The surface that the binder covers on the transcription elongation factor GreA is a patch of strands and loops, where hydrophobic side chains and prolines lie among acidic residues, together with the edge of neighbouring helices. The binder is a helical minibinder of 93 residues. Every structure and outcome here comes from computational prediction of the complex, not from measurement.

Target sequence: MVDDQIVLTPEGYQRIRDELHHLTAVERPEMRRRLGEAKQSAVSEDSDTSEYETAKMDQALVEGRIRELEDVIRRARVLEPDEIPANVVGLGSIVRVKDLETNETWDVRVVSSFEADPNEDRISIESPLGQAMLGKKQRTEVEVRAPGGVMKYRIVRISR

Starting design, which is the first lead: RRRRRRRNFLFSRLINFFARYNLFSDDKEEKLFEELAQAKKKSRRRQKEILEELDEYVQGQIEDFQDAQNSNKYNIWEKAKELIERLLESIDQ

Predicted complex (target, then binder):
């Protein structure tokens, strides 16, 4: 379905390709080797069938992840750097956000859910906060409706 | 008094992390988040119970996404675990 496009930053697209390459070049061959060894042991010894079943499960998980990432790449459109809006929050924006209850500030980059990563301060555009900020200008206050209450934030700065 | 203020600050950080990464996307997660969102008003004993239940759930998510080779989701849930553990340490002081 063409309406299921996934818009990724250039960095996010490359990370997904790198992950897929690692899975296909490293994890998949390793799982196939383990499965082959476990299969030989199960045929030769009565007690080793559980290792074979575990290896089959692990291979299925790796193949499933490969399939997921291949689908993401197939659906992907790479966001060009000049498409990132300068004056409103959009995909790719770096946003300094202030929690109005605690006055704590932090910086996040707004990205696709497929690139969200707290170790890189990347939040999903589809998250409640991402959705609340989307299209908003600097100095705008936004609300996030969450179970148990409403959370209030201010967009302090927008940059690329 | 200062310890209570610090605990409330840490609770707010955890709540904000869950909102940033949408960690209330299904019915079970929503119920856990509702308890977390109200935890600042609860006794220390109840706060610990809420966090321990959340910790157990988050550990399960970490294991599931590690098994699934999903490093993106794994990183999110592992960071949630780190924040929960820091708050539990604060409660036990």

Q: Can Y to D at position 21 be regarded as beneficial for engaging the target?

A: No, it is predicted to be detrimental. In the binder's first helix, Y21 lies against target D117, P118, R122 and I123 and hydrogen bonds to the R122 backbone. Aspartate holds no lasting contact, and the binder adopts a different pose. A short, negative side chain probably cannot replace a ring on this partly acidic surface.

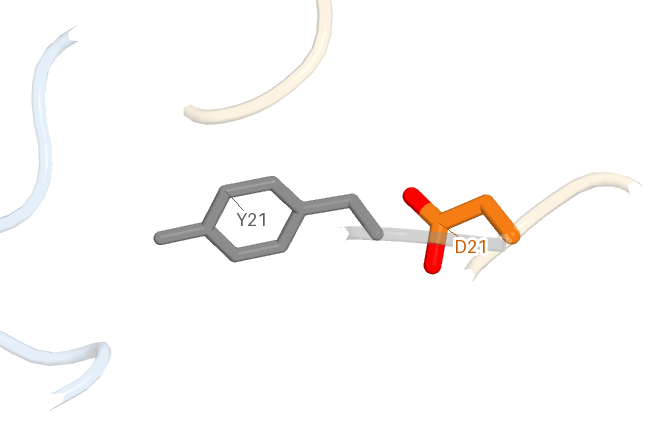
Y to D at position 21, with the old binder laid onto the new pose, the old side chain gray, the new one orange, and no target residue (blue in close-ups) near enough to draw. Throughout, dashed lines are the polar contacts of just the one model drawn; the text goes by what most predictions agree on, which may be fewer bonds.

Q: Is the design with A to V at position 19 a better binder than the current lead?

A: Yes, it is predicted to be the better binder, and it becomes the lead. Alanine in the first helix meets only target M151, while valine also reaches V144. The two added methyl groups likely fill spare room in this hydrophobic patch.

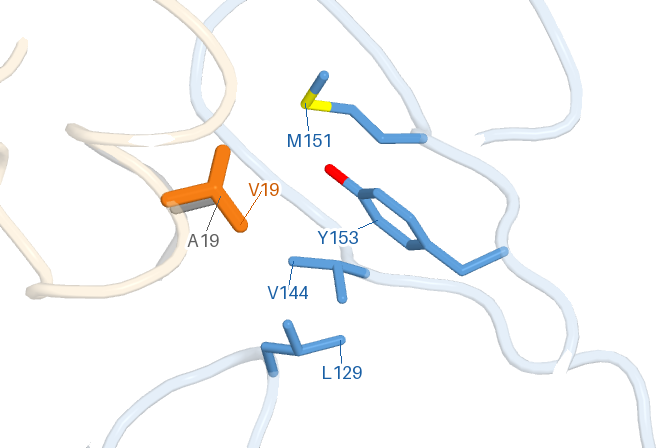
A to V at position 19, with target L129, V144, M151 and Y153.

Q: F to L at position 17: keep or toss?

A: Toss; predicted binding worsens. The first-helix phenylalanine rests on target P118, which leucine only grazes. Elsewhere, binder Y21 picks up target A116, and binder N72 hydrogen bonds to the backbone of target F114. These mixed shifts do not clearly explain the decline.

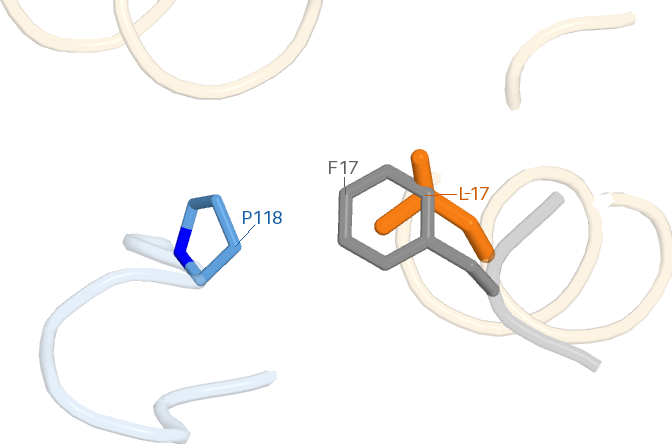
F to L at position 17, with target P118.

Q: Would F to H at position 24, together with I to E at position 76, be expected to raise or lower binding?

A: Lower it, most likely, and by a lot. The binder's loop residue F24 covers target P128, A146 and P147, a nonpolar surface on which histidine never settles. In the fourth helix, glutamate still meets target P118, as isoleucine does, but brings a charge. Binder N75 gains a hydrogen bond to target D117, while binder Y21 loses D117 and binder N72 loses its bond to the target A116 backbone. Either change could be responsible.

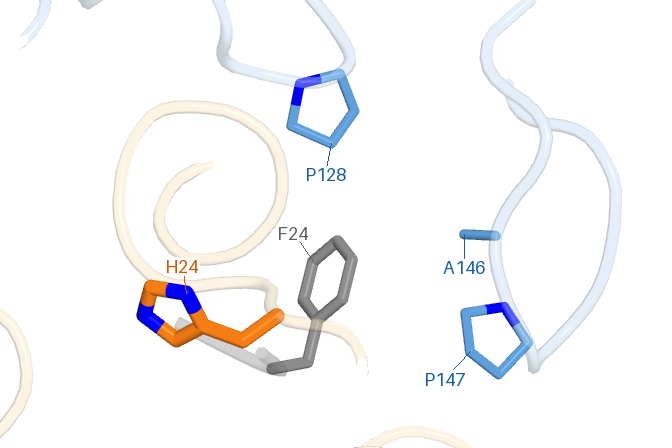
F to H at position 24, with target P128, A146 and P147.

Q: Can Q to Y at position 38 be counted as beneficial?

A: No, it is predicted to be inconsequential, so the lead stands. From the second helix, both side chains hydrogen bond to the backbone of target G148. Tyrosine also leans on that glycine, to no evident benefit.

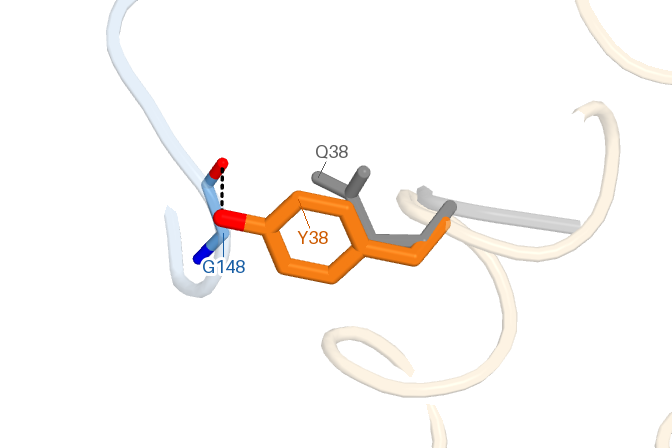
Q to Y at position 38, with target G148.

Q: Does F to L at position 9 make a better binder than the current lead?

A: Yes, the prediction favors it, and it is carried forward. Both residues lie against target E104 from the first helix. Farther off, binder Q69 gains target V62, and binder V19 loses target M151. A smaller side chain may let the helix settle differently, but the contacts give no clear cause.

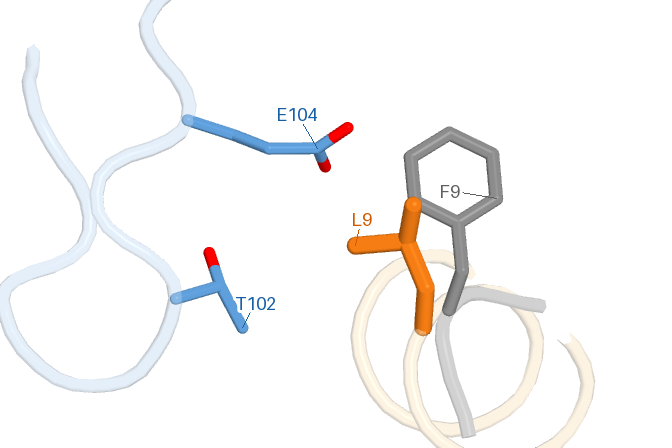
F to L at position 9, with target T102 and E104.

Q: I to L at position 76: keep or toss, binding-wise?

A: Toss; modelled binding worsens sharply. Leucine still touches target P118, yet binder Y21 loses both its packing and its hydrogen bond with target R122, and the backbone of binder Q69 loses its bond to target R65. The two side chains are isomers, so shape probably matters: isoleucine's early branch may help keep nearby contacts aligned.

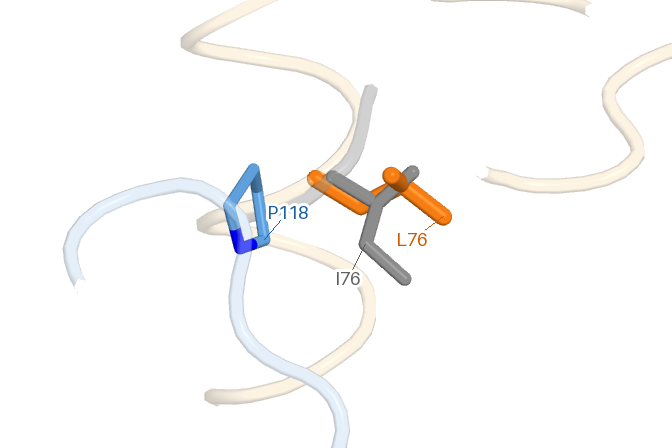
I to L at position 76, with target P118.

Q: Relative to the current lead, should R to M at position 20 plus Q to R at position 69 raise or lower binding?

A: Raise it, by the prediction, and both changes enter the lead. In the first helix, methionine keeps arginine's contacts with target W106 and I123, adds L129, and hydrogen bonds through its backbone to S127. An uncharged, flexible chain plausibly suits this hydrophobic site.

In a binder loop, R69 retains glutamine's contacts with target L23, V62 and R65 and forms salt bridges with E27 and D58. Binder V19 also gains target L129 and Y153, and binder F33 gains target M151, though binder R13 stops packing against target E104. Neither change can be credited alone.

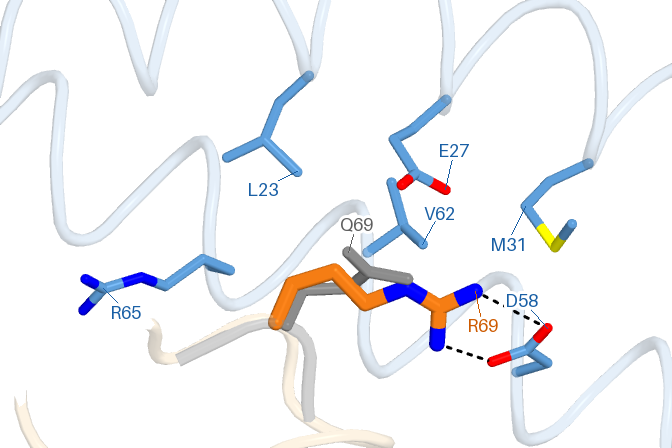
Q to R at position 69, with target L23, E27, M31, D58, V62 and R65.

Q: Can M to F at position 20, with I to F at position 76, be regarded as beneficial?

A: No, the pair is predicted to be detrimental. Binder F20 keeps target W106 and L129 but trades I123 for Y153, and binder F76 stays on target P118. Despite some new contacts elsewhere, binder V19 loses target L129, and binder Y21 loses target D117 and its bond to the R122 backbone. One or both rigid rings may crowd their neighbours.

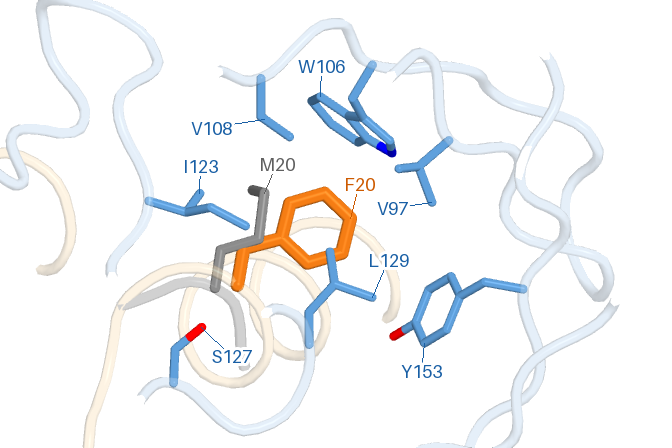
M to F at position 20, with target V97, W106, V108, I123, S127, L129 and Y153.

Q: Is the version with Q to S at position 38 a better binder than the current lead?

A: No, they are on par in the prediction, and glutamine stays. The shorter serine gives up the hydrogen bond to target G148, while binder V19 exchanges target Y153 for M151. Taken with the tyrosine result, this suggests that the bond contributes little.

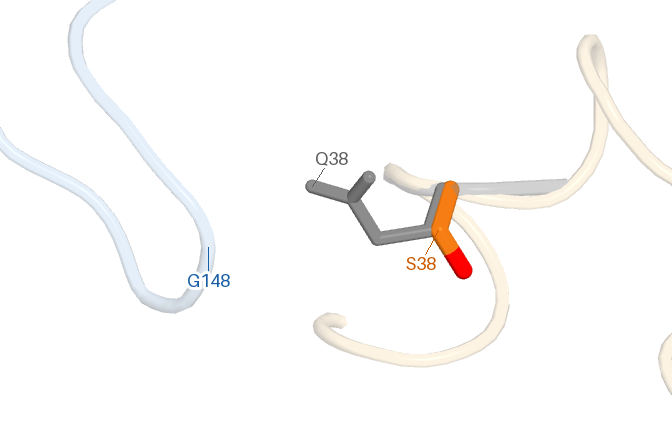
Q to S at position 38, with target G148.

Q: R to Y at position 69: keep or toss?

A: Either; predicted binding is essentially unaffected, and the lead keeps arginine. Tyrosine gives up the salt bridges to target E27 and D58 but lies against L23, E27, L61, V62 and R65, preserving the backbone bond to R65. Broader packing may make up for the lost charge pairs.

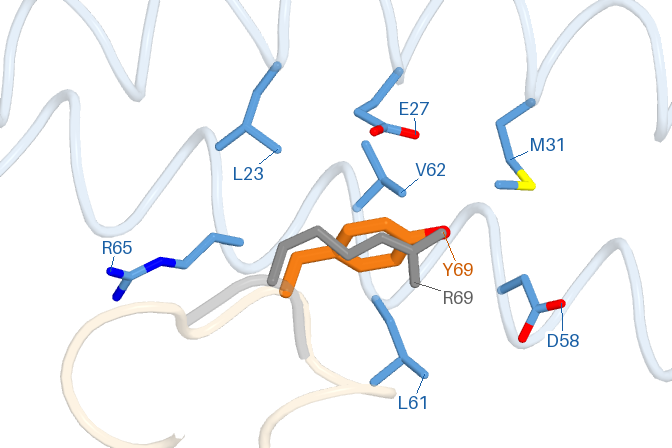
R to Y at position 69, with target L23, E27, M31, D58, L61, V62 and R65.

Q: Would I to M at position 15 be expected to raise or lower binding?

A: Neither; it would likely leave binding unchanged, and it is not adopted. Isoleucine in the first helix only brushes target M151. The longer methionine settles against it, and binder V19 regains it too, but extra contact here appears to add little.

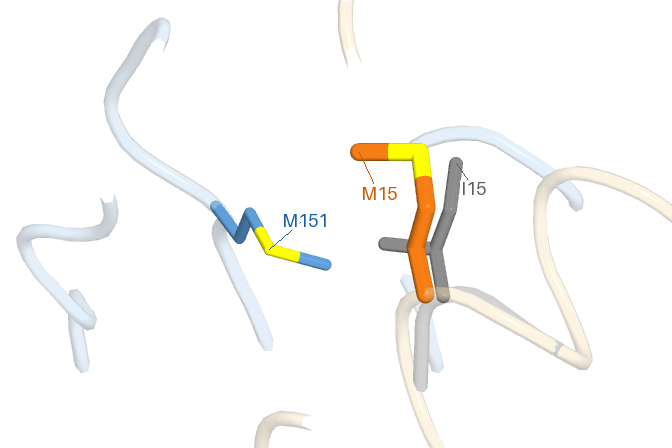
I to M at position 15, with target M151.

Q: Can E to H at position 34, with N to H at position 75, be considered beneficial?

A: No, the pair is computed to be inconsequential and is left out. In the second helix, H34 extends glutamate's contact with target P147 to G148. In the fourth, H75 only skims target P118 and N119, much as asparagine does. Both positions probably sit at the rim of the interface.

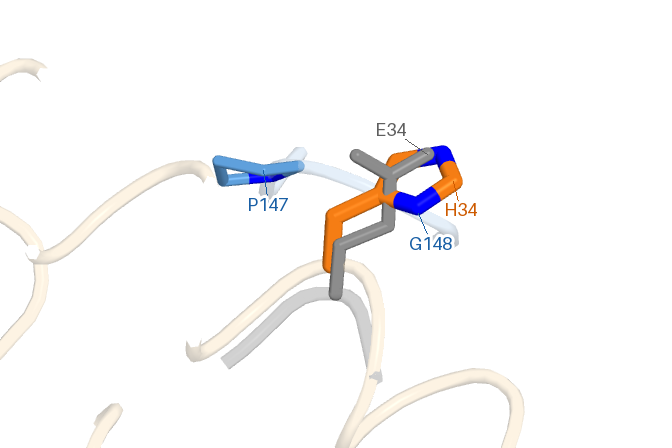
E to H at position 34, with target P147 and G148.

Q: Does F to T at position 17 give a better binder than the current lead?

A: No, the two are predicted to be on par, and phenylalanine stays. Threonine loses target P118. Binder N75 gains a hydrogen bond to target D117, while binder N16 loses target W106 and binder S71 loses its bond to target E19. The ring thus seems dispensable in this lead, and lost P118 contact alone is unlikely to explain leucine's poorer showing in an earlier one.

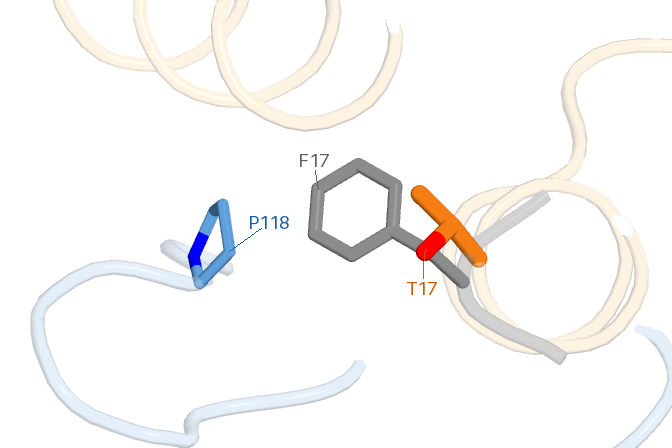
F to T at position 17, with target P118.

Q: N to Q at position 16: keep or toss?

A: Toss; binding is predicted to worsen. From the first helix, asparagine hydrogen bonds to target D99 and Y153 and lies against W106 and Y153. Glutamine keeps only W106, and binder V19 loses target L129 and Y153 while gaining M151. The amide is the same, but one extra methylene probably carries it past its partners.

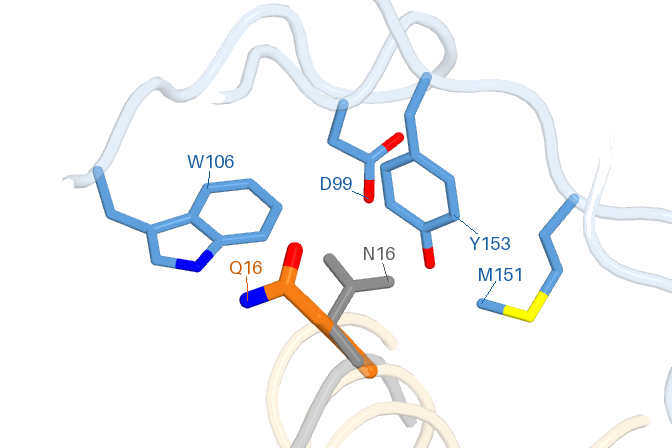
N to Q at position 16, with target D99, W106, M151 and Y153.

Q: Relative to the current lead, would E to W at position 34 raise or lower binding?

A: Neither, by the prediction, so glutamate remains. Like histidine, tryptophan covers target G148 as well as P147, and binder V19 loses target Y153. This loop seems to offer little reward for a larger ring.

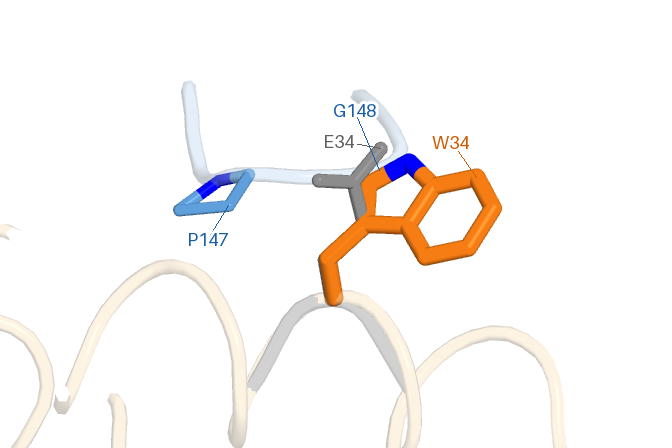
E to W at position 34, with target P147 and G148.

Q: Can N to D at position 75 be regarded as beneficial?

A: No, it is modelled as inconsequential, and the lead is unchanged. Where asparagine hardly meets the target, aspartate rests on P118 and forms a salt bridge with target R15. It also sits near the negative target D117, so attraction and repulsion may cancel.

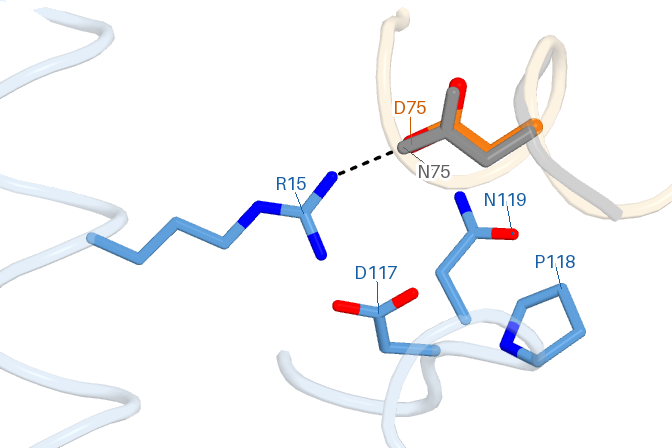
N to D at position 75, with target R15, D117, P118 and N119.

Q: Is the design with A to I at position 37 and N to Q at position 75 a better binder than the current lead?

A: No, their predicted binding is on par, and neither change is kept. Alanine in the second helix only grazes target P147 and M151, whereas isoleucine sits against G148 and M151. Glutamine stays as loosely engaged as asparagine. Again, added contact along this edge brings no evident gain.

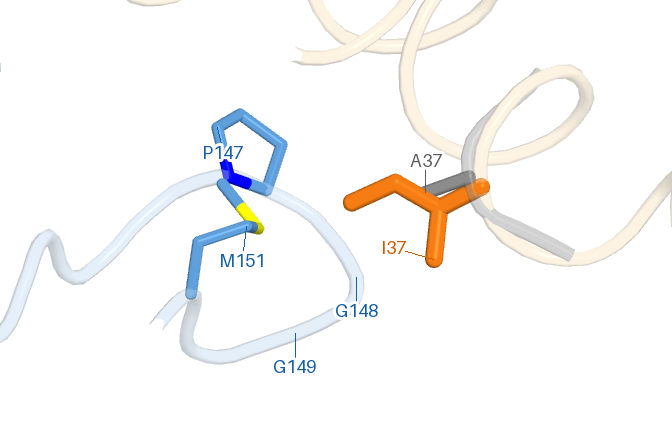
A to I at position 37, with target P147, G148, G149 and M151.

The best design overall carries F to L at position 9, A to V at position 19, R to M at position 20 and Q to R at position 69. Its modelled interface is confident, and it is predicted to bind far better than the start.

Final design: RRRRRRRNLLFSRLINFFVMYNLFSDDKEEKLFEELAQAKKKSRRRQKEILEELDEYVQGQIEDFQDARNSNKYNIWEKAKELIERLLESIDQ

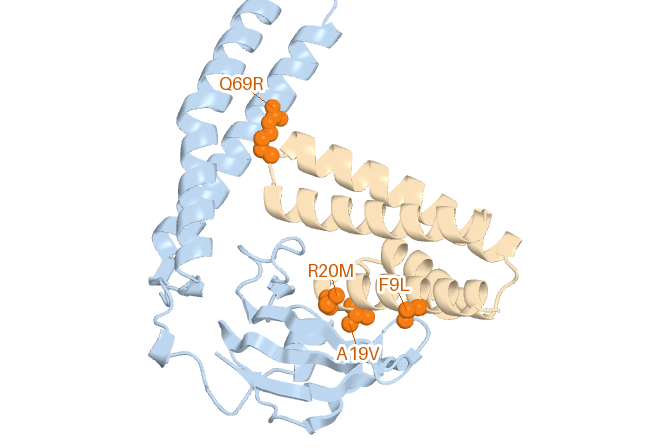
The whole final complex, with the target pale blue, the binder pale orange and the side chains that differ from the start as orange spheres.

The predictions favor a binder whose first helix fits closely against the target's strands and loops. They prefer asparagine at position 16 for target D99 and Y153, valine at 19 for target L129, V144 and Y153, and tyrosine at 21 for target D117, P118, R122 and I123. Leucine fares better than phenylalanine at 9, and isoleucine is favored at 76, over target P118. Methionine at 20, by target W106, and phenylalanine at 24, on target P128, A146 and P147, also look suitable, although both positions are changed only alongside another. At 69, either arginine or tyrosine can span the target's helices.

Binder positions 15, 34, 37, 38 and 75 tolerate the changes tried, with no predicted gain. The predictions disfavor aspartate at 21, glutamine at 16 and leucine at 17 or 76, as well as H24 paired with E76 and F20 paired with F76. At the centre of this interface, they favor side chains of just the right length and shape, and even a chemically similar substitute can be costly.